# Fitting a nanobody to a Photorhabdus cytoplasmic protein

How can one binder cover a greasy patch while accommodating the charges around it? The site on this target, a cytoplasmic protein from Photorhabdus, combines a helix bearing exposed leucines, an aspartate and a lysine with a nearby strand flanked by arginines. Burying nonpolar surface is generally favorable, but polar groups stripped of water need new partners.

Target sequence: MRVISRTPFIEAQKRFPNERDAIQGVYLLLKSLNVKTPLELKQYFPSLDRFKYRARWWCIDIGGNNVRLLAFIEFSMGHCYIKHILSHTEYDKLTDYYRRNRA

Starting nanobody (VHH): EVQLVESGGGLVQPGRSLTLSCAASGFTFYDYFSGWYRQAPGKQRELVAAIYKDWRYYADSVKGRFTISRDNAKNSIYLQMNSLRPEDTALYYCARDDGKDEYVAGLVWGQGTQVTVSS

Here is the predicted structure of the unmutated complex.
């Protein structure tokens, strides 16, 4: 997939040093995949789940439950736009924010 | 220059085990995202297992049965395949990422080794 961009992954590796190899591994895996549907992507990332409060936003767990990736994914084009890479706690707060501020 | 040579494929009965090997030249596996892919007849090539430094990945269909490992001294990766099933029948490829800093990764492929699981 076209992953836009590597910068959030580099920043996340600094913030989450214990998860560094997993964060880089997920970045490289996403780049290597040629998938066109959520079902295909879920085969590689079983934790793939839709983010309830924004259309076409998806989440993937990194390093078990320690880190969460949140992205806008245009499956027809194979484009993945990274929105956030967060701790579990930060993700819960972000979810509460978007629930209160629905589009 | 960069070469990947797979070995260890064969015909085995269901429930048996097999070990695939991939020897590399021209680079060091530790520094690259690499792994095993497979392609069954009439299907797309799929990732089976990958390794990057201390991080490992397994497809759900093989989790608990297959183990990827790396021997840095031999510059090789391995796929230990236990409890083999007929649906594991495929041509197995070793692959490495191309190391380019682009939005889409290319892969460098080996020639493949056939695994056939049949009675």
């Amino acid at each position: 997939m076209r992953v836009i961009s590597r910068t959030p992954f580099i920043e996340a590796q600094k913030r989450f040093p214990n998860e560094r190899d997993a964060i880089q591994g997920v970045y490289l895996l996403l780049k290597s995949l040629n998938v066109k549907t959520p079902l295909e992507l879920k085969q590689y990332f079983p934790s793939l789940d839709r983010f309830k409060y924004r259309a076409r936003w998806w989440c993937i767990d990194i390093g078990g439950n320690n880190v969460r990736l949140l992205a806008f994914i245009e499956f027809s084009m194979g484009h993945c736009y990274i929105k956030h890479i967060l701790s579990h706690t930060e993700y819960d707060k972000l979810t509460d924010y978007y629930r209160r501020n629905r589009a | 220059e960069v070469q990947l040579v797979e070995s260890g494929g064969g015909l085995v009965q269901p429930g048996r085990s097999l070990t695939l090997s991939c020897a590399a030249s021209g680079f060091t596996f530790y520094d690259y995202f690499s792994g095993w892919y497979r392609q069954a007849p009439g299907k797309q090539r799929e990732l089976v297992a990958a390794i990057y430094k201390d991080w490992r990945y397994y497809a759900d269909s093989v989790k608990g049965r297959f183990t990827i490992s790396r021997d840095n001294a031999k510059n090789s990766i391995y796929l230990q395949m236990n409890s083999l099933r007929p649906e594991d029948t495929a041509l197995y490829y070793c692959a490495r990422d191309d190391g380019k800093d682009e939005y889409v990764a290319g892969l460098v492929w080996g020639q493949g080794t056939q695994v056939t699981v049949s009675s």

All structures and outcomes here are computed predictions, and none was measured in an experiment. Residues are numbered sequentially along each chain, not by an antibody scheme. Each mutant was compared with the running best, initially the starting nanobody, and substitutions were carried forward only where stated.

## 1. F33N/Y103W/V104L

F33N/Y103W/V104L ranked far worse than the start. In CDR1, F33 had rested on target L28 and L29. In CDR3, Y103 had lain along target R2, V3 and I4, with V104 also against R2. The mutant could not be placed reliably. A polar asparagine facing leucines is a plausible liability, but no substitution was isolated.

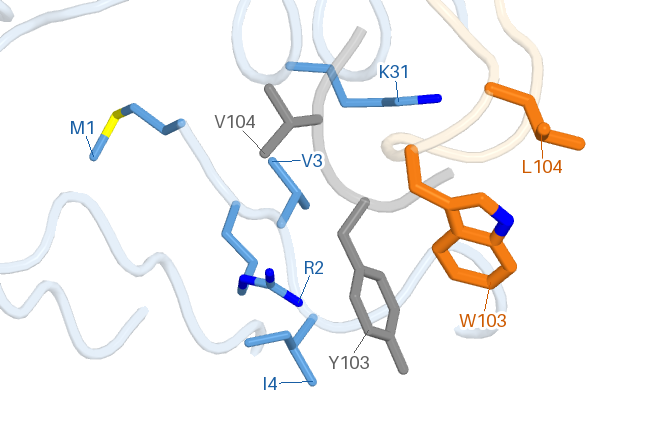
Y103W and V104L are overlaid on the earlier pose near target R2, V3, I4 and K31, with old side chains gray, new ones orange and target residues blue. Here and below, any dashes link polar atoms that lie close in one sampled model; some don't hold up in repeat predictions, and the text doesn't count them.

## 2. K53R

K53R left predicted affinity about the same. Both side chains at this CDR2 position touched target D21, although arginine also approached the like charge of target R20.

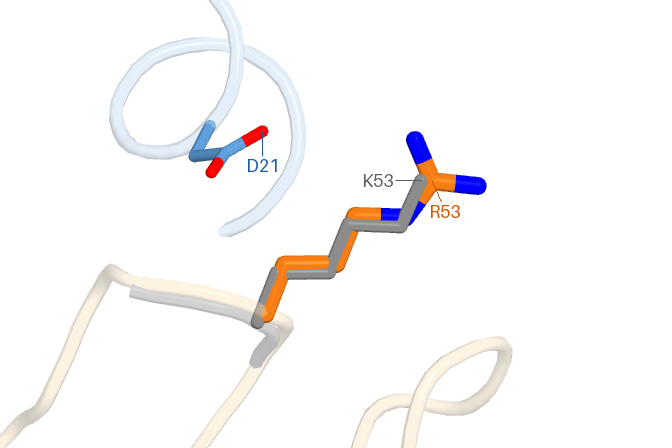
K53R is shown beside target D21.

## 3. Y52H

Y52H was expected to reduce affinity sharply. The CDR2 tyrosine had spanned D21, Q24 and L28 along the target helix. Histidine is smaller and more polar, so it may cover that stretch poorly, though there was no dependable pose to inspect.

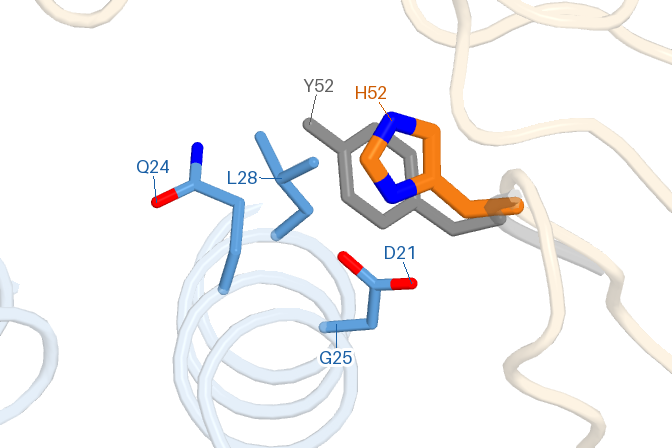
Y52H is overlaid on the earlier pose beside target D21, Q24, G25 and L28.

## 4. L107F

L107F ranked better and became the running best. Leucine in CDR3 had only grazed target S32, whereas phenylalanine settled against it, perhaps because the larger ring filled a gap.

Elsewhere, the backbones of binder D101 and E102 gained hydrogen bonds to target K31 and Y27, respectively. D101 lost its packing and salt bridge with target R6, and binder L47 left target Y44. One substitution can thus shift distant contacts.

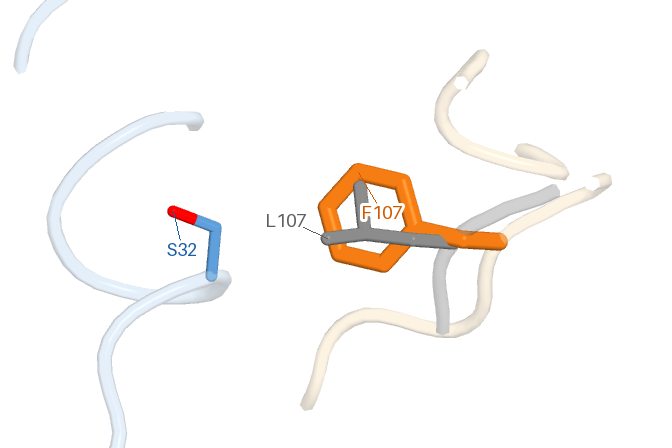
L107F is shown beside target S32.

## 5. D54R

D54R was expected to enhance affinity and was carried forward. The CDR2 aspartate had put a negative charge near target D21. Arginine kept the backbone hydrogen bond to that residue and added packing and a salt bridge. Relief of repulsion probably helped, even though arginine neared target R20 and binder A105 lost contact with target K31.

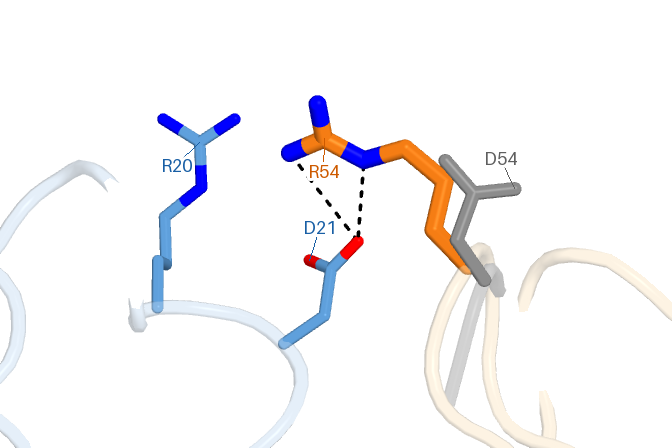
D54R is shown with target R20 and D21.

## 6. W55F

With W55F, the design ranked worse. Tryptophan in CDR2 had covered target D21, A22, G25 and L29, while phenylalanine reached only G25. Binder Y52 also lost target D21, and several polar contacts in CDR3 were exchanged. In this loop context, the smaller ring apparently covered too little of the helix.

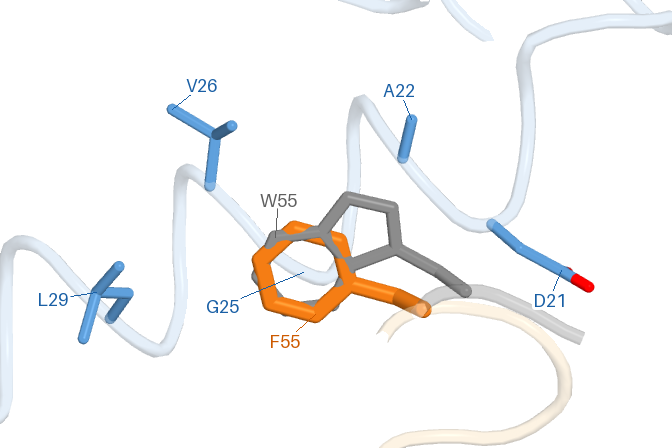
W55F is shown with target D21, A22, G25, V26 and L29.

## 7. F33L

F33L made no appreciable difference to the ranking. Leucine preserved the contacts with target L28 and L29, and binder W55 gained one with target V26. This suggests that a nonpolar side chain suffices at position 33, with or without a ring.

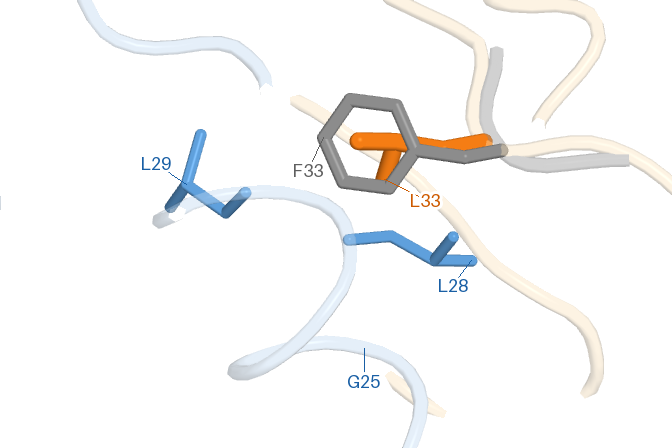
F33L is shown with target G25, L28 and L29.

## 8. R54K/E102D/Y103E

R54K/E102D/Y103E was expected to reduce affinity. K54 retained the backbone hydrogen bond to target D21 but lost the packing and salt bridge. The shorter D102 gave up its contacts with target R6, and its backbone bonded to target K31 instead of Y27. E103 stayed against target R2 and V3, adding a salt bridge to the former and a backbone hydrogen bond to the latter. Those gains did not rescue the combination, whose individual effects remained unresolved.

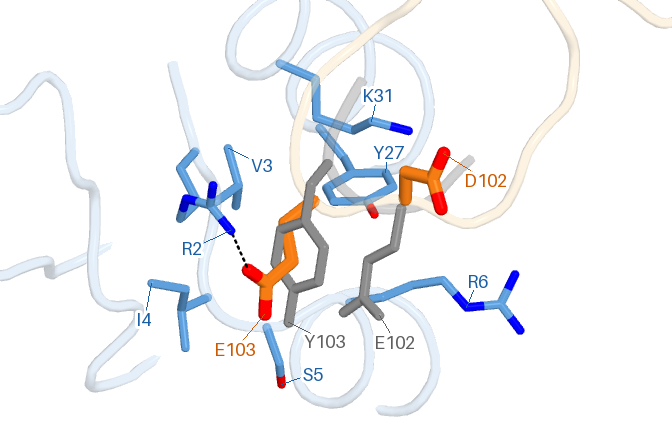
Y103E and E102D are shown with target R2 through R6, Y27 and K31.

## 9. K53D/E102A/V104A

K53D/E102A/V104A ranked far below the running best. Previously, K53 had touched target D21, E102 had engaged target R6 and Y27, and V104 had brushed target K31. No trustworthy pose emerged. Placing an acid near target D21 or trimming CDR3 could each have contributed.

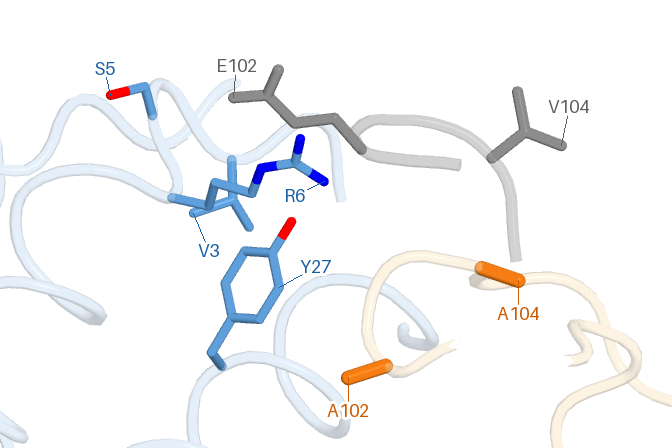
E102A and V104A are overlaid on the earlier pose near target V3, S5, R6 and Y27.

## 10. Y57A

Y57A ranked better and joined the running best. The CDR2 tyrosine had contacted target L29 and Y44 and hydrogen-bonded to the latter's backbone, whereas alanine scarcely reached L29.

Binder L47, in the framework, now met target L33 and formed a backbone hydrogen bond to target Y44, while binder F33 reached target S32. Removing bulk may have let the nanobody reseat, outweighing the contacts that Y52 and R54 lost with target D21 and that E102 lost with target R6.

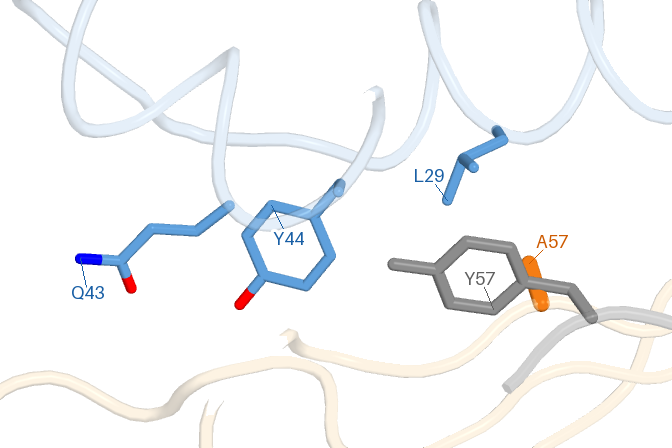
Y57A is shown with target L29, Q43 and Y44.

## 11. D101Q

Predicted affinity held steady with D101Q. In the running best, D101 again lay against target R6 and formed a salt bridge. Glutamine made a hydrogen bond instead, suggesting that the negative charge was dispensable.

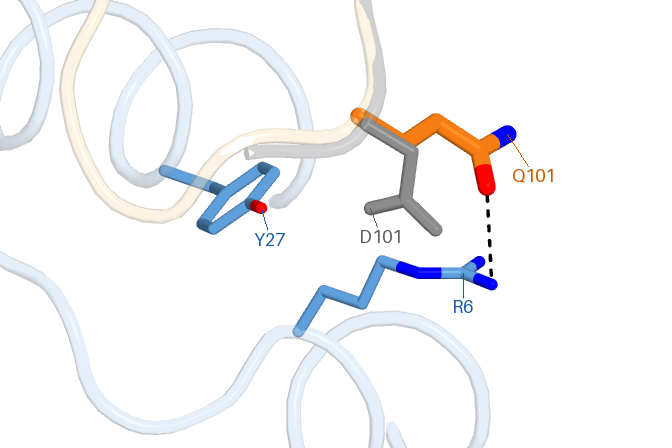
D101Q is shown with target R6 and Y27.

## 12. K100Q

K100Q ranked about level with the running best. The CDR3 lysine had only skimmed target K31, and glutamine made no lasting contact, so there was probably little to lose.

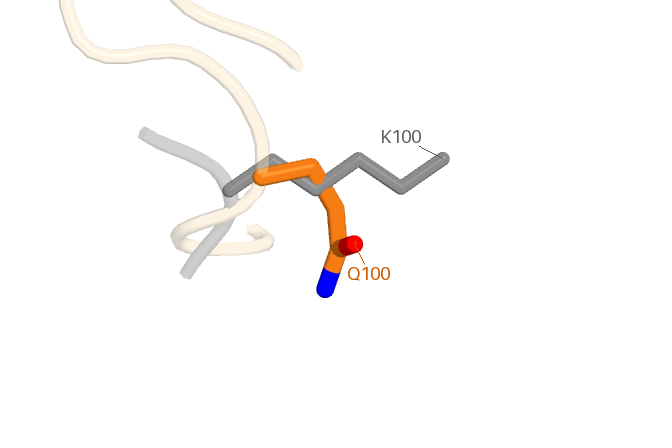
K100Q is shown with no target residue close enough to draw.

## 13. Y103R

Y103R was expected to leave affinity essentially unchanged. Arginine kept the contacts with target R2 and I4 and the backbone pairing with target V3, and also leaned on V3. Its charge lay close to target R2. Backbone pairing and a long side chain may matter more here than charge.

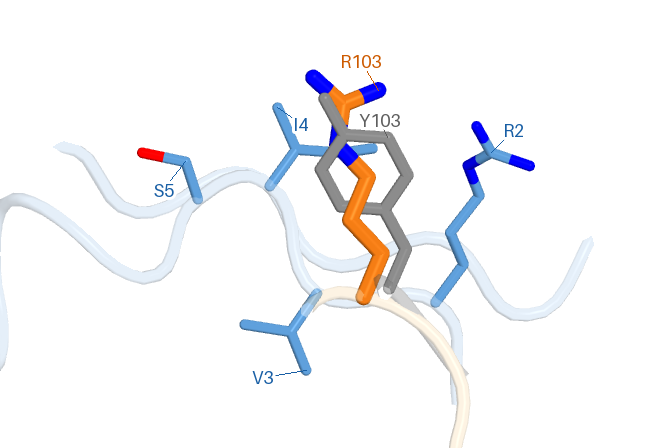
Y103R is shown with target R2, V3, I4 and S5.

## 14. A57G

A57G ranked worse. Alanine's marginal contact with target L29 disappeared, and binder W55 lost target V26. Glycine may have loosened the loop or left a small void. Since alanine also outranked tyrosine, this position seemed to suit a small side chain.

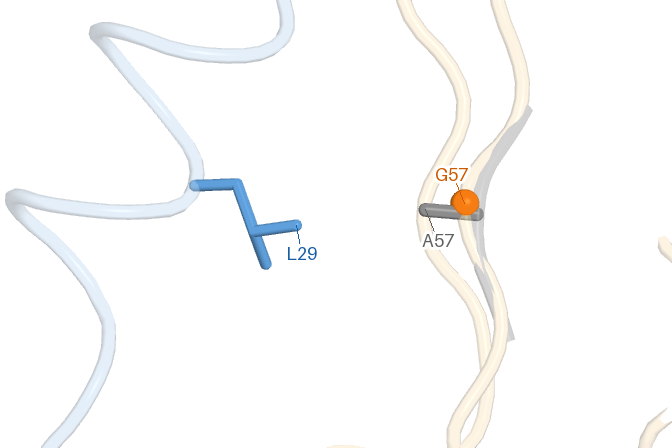
A57G is shown beside target L29.

## 15. K53R/R54S/W55F

K53R/R54S/W55F was expected to enhance affinity, and all three substitutions were kept. R53 maintained contact with target D21. R54 had by now drifted almost clear of that aspartate, whereas S54 sat against it and hydrogen-bonded through both backbone and side chain. F55 lost target D21 but retained A22, G25, V26 and L29.

Alone, K53R had been neutral and W55F unfavorable, both on earlier backgrounds. The neighboring serine, or the earlier Y57A, may have helped phenylalanine fit, but the gain belongs to the combination.

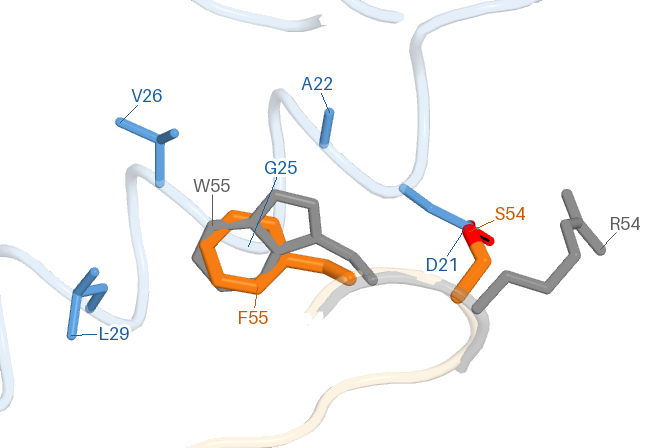
W55F and R54S are shown with target D21, A22, G25, V26 and L29.

## 16. Y52T

Y52T fell far down the ranking. Tyrosine had lain across target Q24 and L28, and the mutant yielded no reliable binding geometry. Threonine keeps a hydroxyl but lacks the ring's reach. Together with Y52H, this points to a need for a large aromatic side chain.

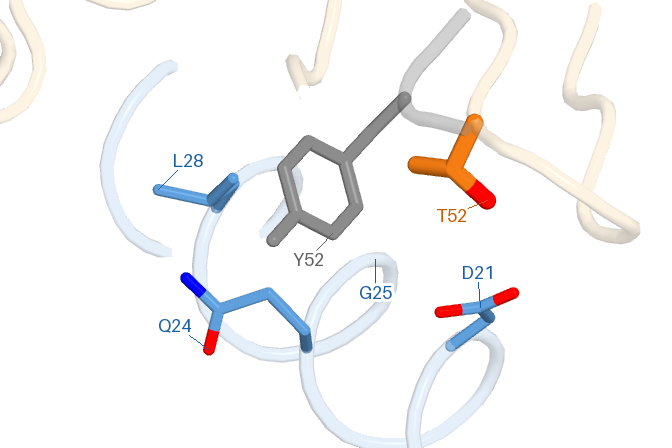
Y52T is overlaid on the earlier pose beside target D21, Q24, G25 and L28.

## What the predictions favor

Mutant 15 was the overall best. It carried K53R/D54S/W55F/Y57A/L107F and ranked far better than the start, with a confidently predicted interface.

Final sequence: EVQLVESGGGLVQPGRSLTLSCAASGFTFYDYFSGWYRQAPGKQRELVAAIYRSFRAYADSVKGRFTISRDNAKNSIYLQMNSLRPEDTALYYCARDDGKDEYVAGFVWGQGTQVTVSS

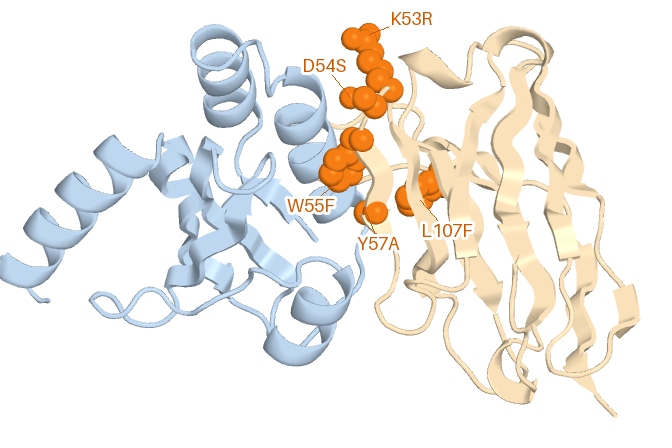
The whole final complex is shown with the target pale blue, the binder pale orange and side chains that differ from the start as orange spheres.

The predictions favor nonpolar coverage of the target helix: tyrosine at binder position 52, phenylalanine or leucine at 33, and an aromatic at 55 whose best size depends on its surroundings. Near target D21, they favor a hydrogen-bond donor at binder position 54 and accept lysine or arginine at 53. Alanine is preferred at 57, where it may let the framework approach target L33 and Y44.

In CDR3, they favor phenylalanine at 107 against target S32 and accept tyrosine or arginine at 103, paired by its backbone with target V3. Binder positions 100 and 101 each tolerate glutamine.

The predictions argue against shrinking binder Y52, placing an acid beside target D21, or using glycine or tyrosine at 57. A polar residue at 33 and shorter side chains at 102 also merit caution, although these appeared only alongside other substitutions.